The most distinctive residue of this site was an arginine projecting from a helix of the target, where polar, charged and nonpolar side chains of the binder all converged. The target was the ribonuclease VapC from an Acidobacteriota bacterium, possibly a single domain of it, and the binder was an 84-residue minibinder.

Target sequence: MSKWGTSGRGHARTSMAMTAGDRLFCDTNVLLSAVDARRALHGHALQVLNVLPNQGVELCVSGQIIREFLAVCTRPVDVNGLGLSIRLAVRNAEAIVERSTILEETRRVTERLLRIAQTAKCTGKQLHDANLVATMQEHGLTRLVTDNLSDFRRFGGVELVDLAHLPASGI

Starting binder: PRKLVTDEEFDEFASRLIDVAKAGDKKGLKEWKDYFEKNSDRFTLDHVYKLLSLLLNIGPGPDGESKEQKEVEKAIKKTIKEKQ

Folding the sequences together gives this model.
């Protein structure tokens, strides 16, 4: 007996229900928001990175996410980067990696990417999003936390958790 | 106004914060805080935001956040408020 009168939006509102054993893949902008106190979603991102792991949630990222994070960290501020030295960017990445599971981008991830890219009709930079989805799906993850939900709407089999709808750190 | 820290000086100072916070080094945290407070005019607002972000990203350790780490956070936030 299933009475689901609501759209997939009801799953976004269940973003309040992260429990021990849940696995959550983190988009690059979540990591960036956590390391940039000026960002509007900084407190929400700290909730993800600092609070959820202590509640038994498994945070997942990939080499792609870490590389993208480092690139933006070290980009000059005047071109939308964080202006960090590589030394400090690496120190930030190390702190994130210490509390995360790094999902490997295997041959099977590449094969899935090629299928997803065709099915979702990806072009250009959308292929980076496709690779993120391929990575998480090959490792059995379905949940992605992001603040750019529209970027991922084209992909099936992904439950989007809106960063802005999670509690801010300091609960 | 005193000369702003160089990029290398900032990197060393920020890296030291990470080291003492991760280690739970209470004496190191207090010494870091004292230096920061006495020299806050050598840091830009951007520098101070970066220090806050680094500290918060380390987060509470396995034993929770020490009094000394909370005092460092408070000092950084106070300086942000003063420079705004």
């Amino acid at each position: 007996m299933s009475k689901w009168g609501t759209s997939g939006r009801g799953h976004a509102r269940t973003s309040m229900a992260m429990t021990a054993g849940d696995r959550l893949f983190c988009d690059t902008n979540v990591l960036l928001s956590a390391v940039d106190a000026r960002r509007a979603l900084h407190g929400h991102a700290l909730q993800v990175l600092n609070v959820l792991p202590n509640q038994g949630v498994e945070l997942c990222v990939s080499g792609q996410i870490i590389r993208e994070f480092l690139a933006v960290c070290t980009r000059p501020v005047d071109v939308n980067g964080l202006g960090l030295s590589i030394r400090l960017a690496v120190r930030n990445a190390e702190a994130i990696v210490e509390r995360s599971t790094i999902l490997e981008e295997t041959r099977r991830v590449t094969e899935r990417l090629l299928r997803i890219a065709q099915t979702a009709k990806c072009t250009g930079k959308q292929l980076h999003d496709a690779n993120l989805v391929a990575t998480m799906q090959e490792h059995g993850l379905t949940r992605l936390v992001t603040d750019n939900l529209s970027d991922f709407r084209r992909f099936g089999g992904v439950e989007l958790v809106d960063l802005a709808h999670l509690p801010a750190s300091g609960i | 106004p005193r000369k702003l820290v160089t990029d290398e000086e900032f990197d060393e100072f920020a890296s030291r914060l990470i080291d003492v916070a991760k280690a739970g080094d209470k004496k190191g945290l207090k010494e870091w805080k004292d230096y920061f407070e006495k020299n806050s005019d050598r840091f830009t607002l951007d520098h101070v935001y970066k220090l806050l972000s680094l500290l918060l990203n380390i987060g509470p350790g396995p034993d929770g956040e020490s009094k000394e780490q909370k005092e460092v956070e408070k000092a950084i936030k106070k300086t942000i408020k003063e420079k705004q």

Every structure here was computed, and every change in binding reflects how a predictive model judged the interface, so nothing was measured.

That arginine was the target's R91. Helix 1 of the binder lay along it and its neighbors R87 and L88, and reached as far as E98. Helix 3 of the binder ran past the target's V35 to R38, the loop around L84, and helical residues including H42, L46, N50, N92 and R99. Each mutant carried one swap in the binder and was compared with the current lead, which at first was the starting design.

## Mutant 1: S15V

With S15V in the binder, the predicted result was essentially no change in binding. The serine, on helix 1, had formed hydrogen bonds with the target's R87 and R91. Valine has no hydroxyl to offer, and it rested against R87 instead. Arginine has a hydrocarbon stem beneath its charged tip, so a nonpolar contact may have made up for the polar ones. The swap was not kept.

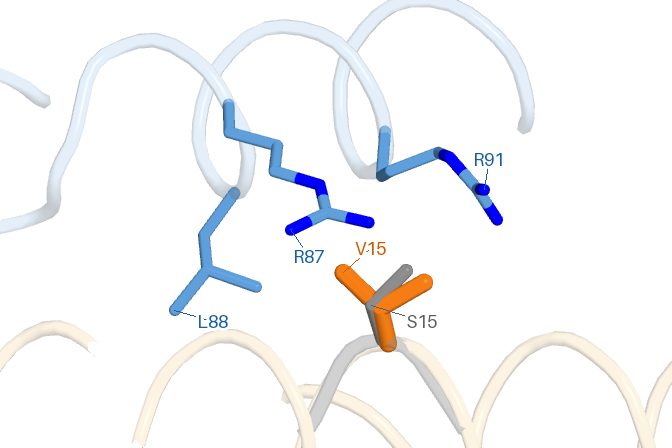
The S15V swap beside target R87, L88 and R91, with the old side chain in gray, the new one in orange and the target's residues in blue. Dashes in these pictures mark polar contacts in a single prediction; the text follows the consensus of the predictions, so the two can differ.

## Mutant 2: I18Q

The I18Q form of the binder was predicted to grip the target less tightly than the current lead. Isoleucine, about a turn further along helix 1, had lain against the target's R91. Glutamine kept that contact and added a hydrogen bond to the same arginine, yet the design fared worse and was set aside. A flexible, polar side chain probably made a poorer surface for R91 than isoleucine did, and the new bond did not repay the difference.

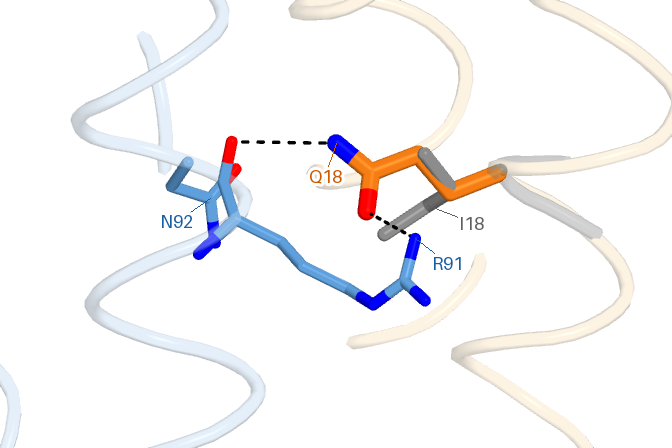
The I18Q swap, shown with target R91 and N92.

## Mutant 3: L56T

When L56T was assessed, it was expected to bind about as strongly as the current lead. On helix 3, leucine had touched the target's H42 and L46 while its backbone formed a hydrogen bond with N50. Threonine preserved the backbone bond and the L46 contact, hydrogen-bonded to H42 and touched I171, the target's last residue. The binder's K77 also gained a hydrogen bond to the backbone of I171. These additions seemed only to balance the loss of leucine's bulk, and leucine stayed.

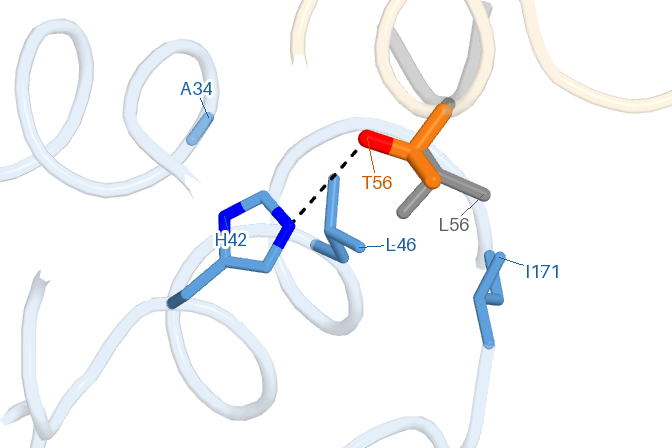
The L56T swap among target A34, H42, L46 and I171.

## Mutant 4: S53V

Placed in the current lead, S53V appeared strongly unfavorable to predicted binding. This helix 3 serine had sat against the target's V35 and hydrogen-bonded to the backbone of A37. The mutant could not be placed on the target with confidence, so its contacts could not be read. Valine would remove the hydroxyl and add a branch close to the target's backbone, and either change could have been responsible. Serine was retained.

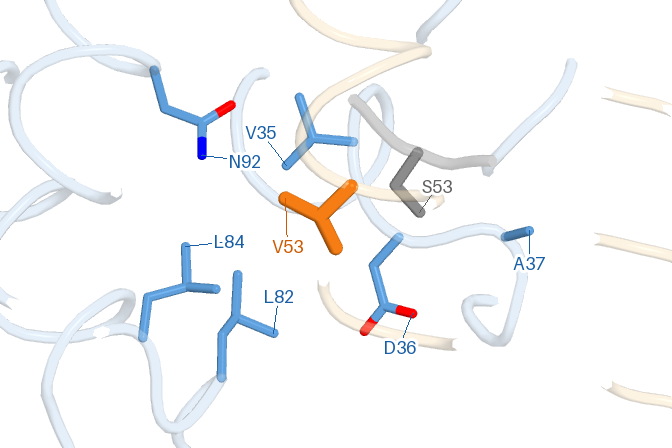
The S53V swap, with target V35, D36, A37, L82, L84 and N92 drawn around it.

## Mutant 5: K50I

For K50I, the computed verdict was a roughly equivalent binder. The lysine, on helix 3, had leaned on the target's L84 and made a hydrogen bond to the backbone of G83. Isoleucine kept only the contact with L84. This suggested that lysine's charge and hydrogen bond mattered little as long as some nonpolar surface met the leucine. The current lead did not change.

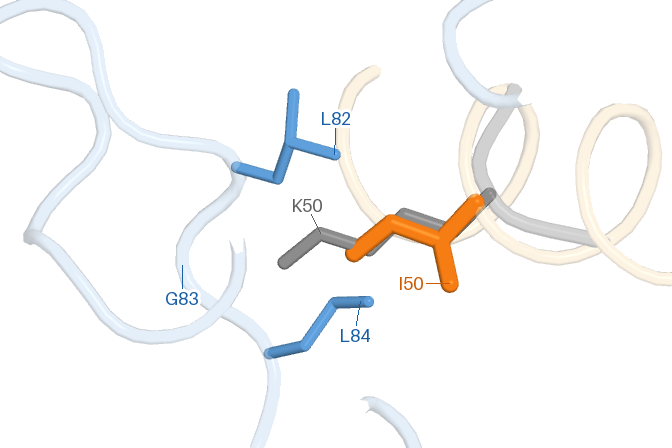
The K50I swap next to target L82, G83 and L84.

## Mutant 6: K50H

The predicted affinity of K50H showed no real departure from the current lead. Histidine still met the target's L84, but it hydrogen-bonded to the backbone of L82 rather than G83 and lay against L82 as well. Elsewhere, the binder's Y49 gained contact with target A37, and its K77 bonded to the backbone of I171. Lysine, isoleucine and histidine had all touched L84 and fared alike, which marked this position as tolerant. Lysine remained.

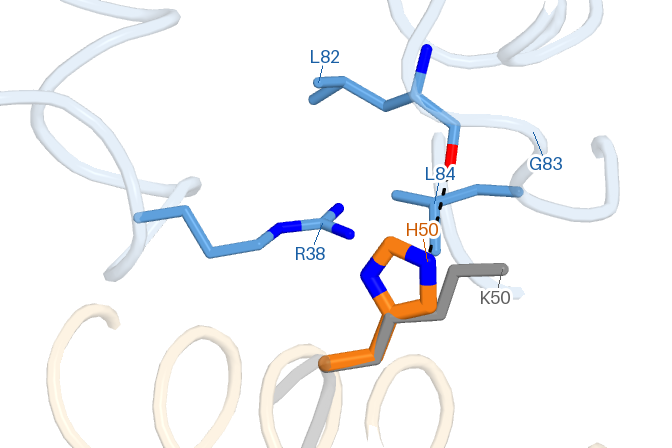
The K50H swap, shown with target R38, L82, G83 and L84.

## Mutant 7: S15Y

Giving the binder S15Y left modelled binding about where it was. Serine had hydrogen-bonded to the target's R87 and R91, whereas tyrosine spread across R87, L88 and R91 and bonded only to R91. The binder's D11 gained a salt bridge with R87, but its F10 lost contact with L88 and its K50 lost the bond to G83. The ring seemed to redistribute contacts without net benefit, and it was not adopted. As valine had suggested, this position was not particular about its side chain.

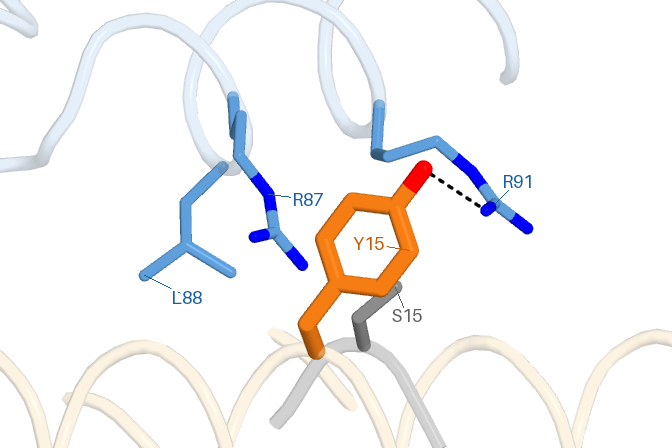
The S15Y swap against target R87, L88 and R91.

## Mutant 8: D19E

The D19E form was predicted to hold the target less tightly than the current lead. Aspartate on helix 1 had formed a salt bridge with the target's R91. Glutamate carries the same charge on a chain one carbon longer, but it made no lasting contact with the target, and the binder's S15 also lost its bond to R91. The salt bridge apparently depended on reach as well as charge, so even a conservative swap could undo it. Aspartate was kept.

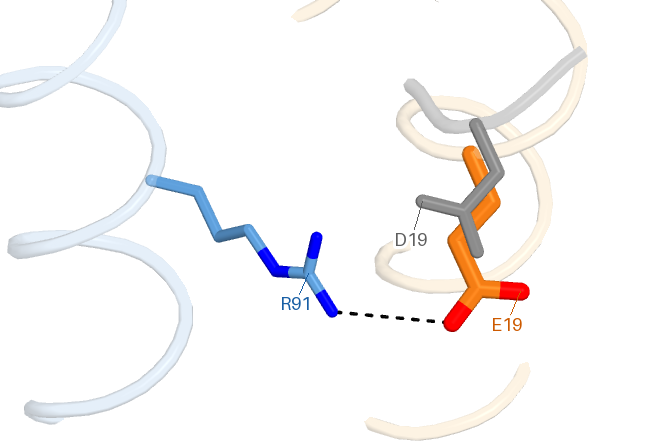
The D19E swap beside target R91.

## Mutant 9: P62L

Assessed against the target, P62L was expected to bind about as well as the current lead. This position lay in a loop of the binder, and neither proline nor leucine touched the target consistently. The binder's Y49 picked up a contact with target A37, while its L56 lost one with H42. With no partner of its own, the new side chain probably had little to contribute, and it was not carried forward.

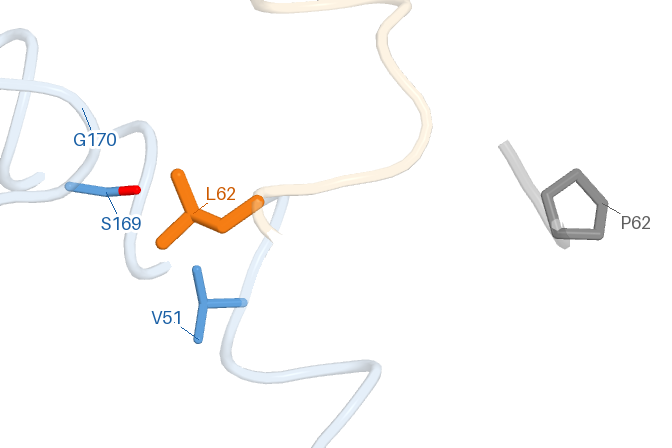
The P62L swap, with the old binder laid onto the new pose and target V51, S169 and G170 drawn.

## Mutant 10: L54F

In the current lead, L54F appeared highly favorable to predicted binding. Leucine on helix 3 had only grazed the target's L88 and N92. Phenylalanine settled against both and reached L84 too. Its larger, flat ring likely filled a mostly hydrophobic space that leucine had left partly empty. The binder's K50 lost its bond to the backbone of G83, which the earlier swaps at that position had already suggested was dispensable. This mutant became the current lead, and later mutants were built with F54.

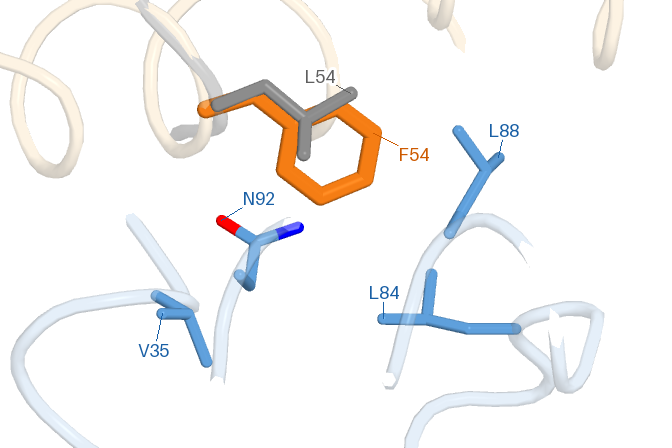
The L54F swap among target V35, L84, L88 and N92.

## Mutant 11: I18V

For I18V, the computed verdict was an impaired binder relative to the current lead. Valine touched the target's R91 just as isoleucine had, so the contacts alone did not explain the decline. Being one carbon smaller, it may have covered less of the arginine. Together with I18Q, this pointed to a need for both nonpolar character and sufficient size, and isoleucine stayed.

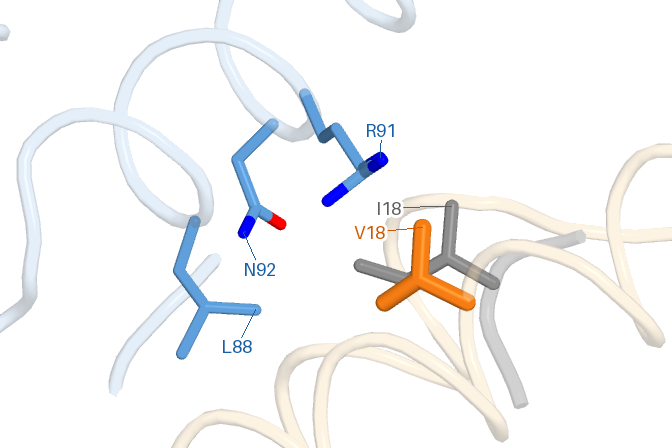
The I18V swap, shown with target L88, R91 and N92.

## Mutant 12: F54W

The predicted affinity of F54W showed a steep decline from the current lead. Tryptophan retained phenylalanine's contacts with the target's L84, L88 and N92, and it also touched V35 and hydrogen-bonded to its backbone. On helix 1, the binder's D11 gained a salt bridge with R87 and its S15 lost the bond to R91. Nothing in these contacts accounted for so large a drop. The double ring may have been too big for a space that leucine underfilled, straining the fit of the helices. Phenylalanine was retained.

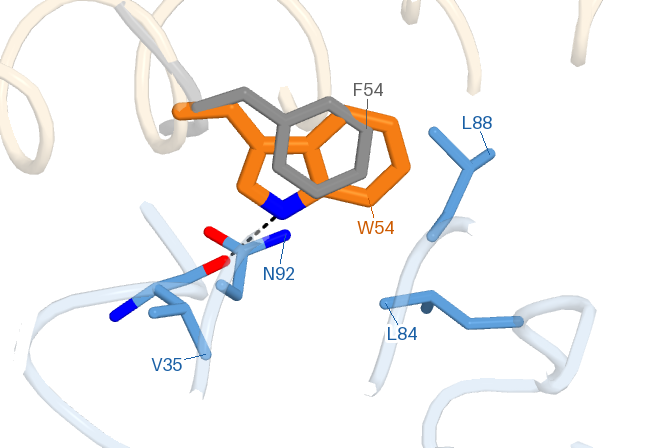
The F54W swap among target V35, L84, L88 and N92.

## Mutant 13: L56I

With L56I in the binder, the predicted result was weaker binding than in the current lead. Isoleucine still touched the target's L46, but leucine's contact with H42 and its backbone hydrogen bond to N50 were gone. The binder's S53 also lost contact with D36, and its S15 lost the bond to R91. Branching near the backbone was unlikely to be the whole explanation, since threonine shares that shape and had been tolerated in the starting design. Threonine had preserved the N50 bond, however, so its loss here may have mattered. Leucine stayed.

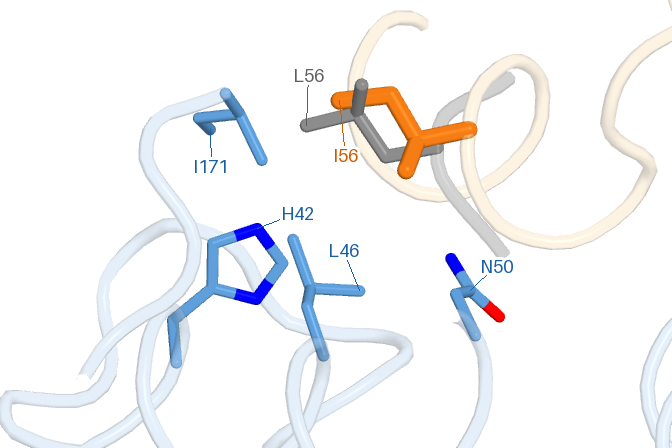
The L56I swap beside target H42, L46, N50 and I171.

## Mutant 14: N57F

The N57F form was predicted to grip the target far more tightly than the current lead. Asparagine on helix 3 had touched the target's V35 and made hydrogen bonds with N92 and R99. Phenylalanine gave up those bonds and nestled among A34, V35, L46, L49, N92, A95, I96 and R99, while its backbone bonded to N50. That lining is largely hydrophobic, so burying a ring there was probably worth more than asparagine's polar contacts.

The neighbors adjusted as well. The binder's K50 regained its bond to G83, its S53 lost its contact and hydrogen bond with V35, and its L56 no longer touched L46. This mutant became the current lead, carrying both F54 and F57.

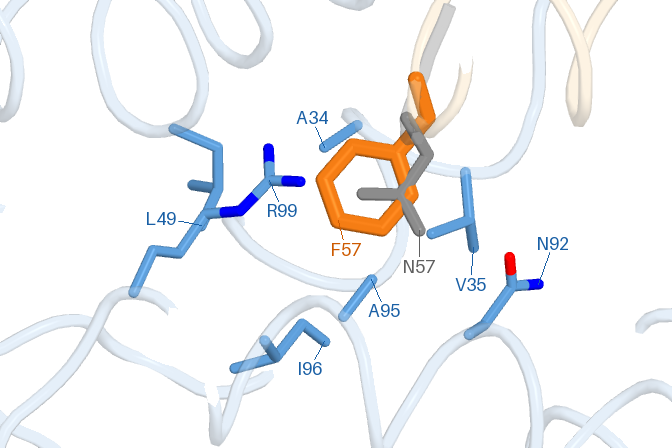
The N57F swap surrounded by target A34, V35, L49, N92, A95, I96 and R99.

## Mutant 15: F57Y

When F57Y was assessed, it was expected to bind much less strongly than the current lead. Tyrosine kept most of the ring's partners and hydrogen-bonded to the backbone of the target's N92, but it lost the contacts with L46 and R99 and the backbone bond to N50. Elsewhere, the binder's S53 gained contact with A37 and its S15 lost the bond to R87. The added hydroxyl probably displaced the ring or was costly to bury in such nonpolar surroundings. The swap was not kept.

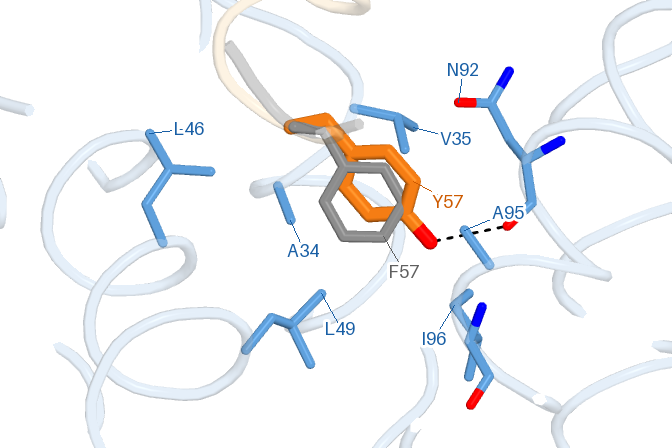
The F57Y swap among target A34, V35, L46, L49, N92, A95 and I96.

## The resulting design

The best design overall was L54F/N57F. It was predicted to bind far better than the starting design, and its interface was modelled with confidence.

Final binder: PRKLVTDEEFDEFASRLIDVAKAGDKKGLKEWKDYFEKNSDRFTLDHVYKLLSFLLFIGPGPDGESKEQKEVEKAIKKTIKEKQ

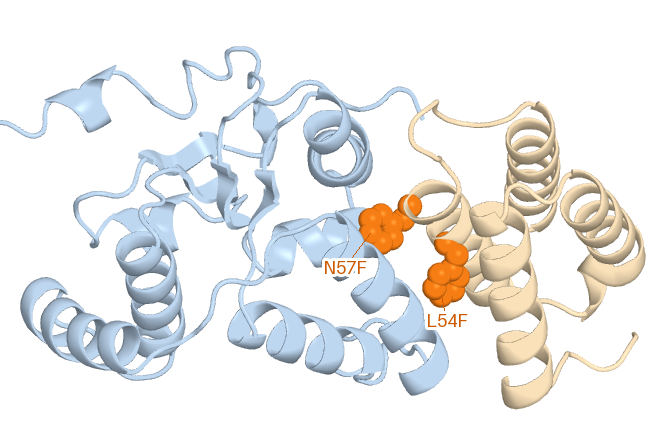
The whole final complex, with the target in pale blue, the binder in pale orange and the L54F/N57F side chains as orange spheres.

## What this target wanted from a binder

Above all, the predictions favored phenylalanine at binder positions 54 and 57 on helix 3. The first met the target's L84, L88 and N92, and the second occupied the pocket lined by A34, V35, L46, L49, A95 and I96. Fit seemed to be exacting, because tryptophan at 54 and tyrosine at 57 each fared far worse despite making a new hydrogen bond. On the same helix, the predictions favored serine over valine at 53, beside the backbone of target A37. At 56, leucine was preferred to isoleucine, possibly because it preserved the backbone bond to target N50, and threonine had matched it in the starting design.

On helix 1, the predictions favored isoleucine at 18 and aspartate at 19, which gave the target's R91 a nonpolar surface and a well-placed negative charge. A smaller or polar residue at 18 and a longer acid at 19 were the changes to avoid. Binder positions 15, 50 and 62 accepted the swaps tried without gaining from them. Across the site, the predictions favored filling hydrophobic space with a side chain of matching size over adding hydrogen bonds.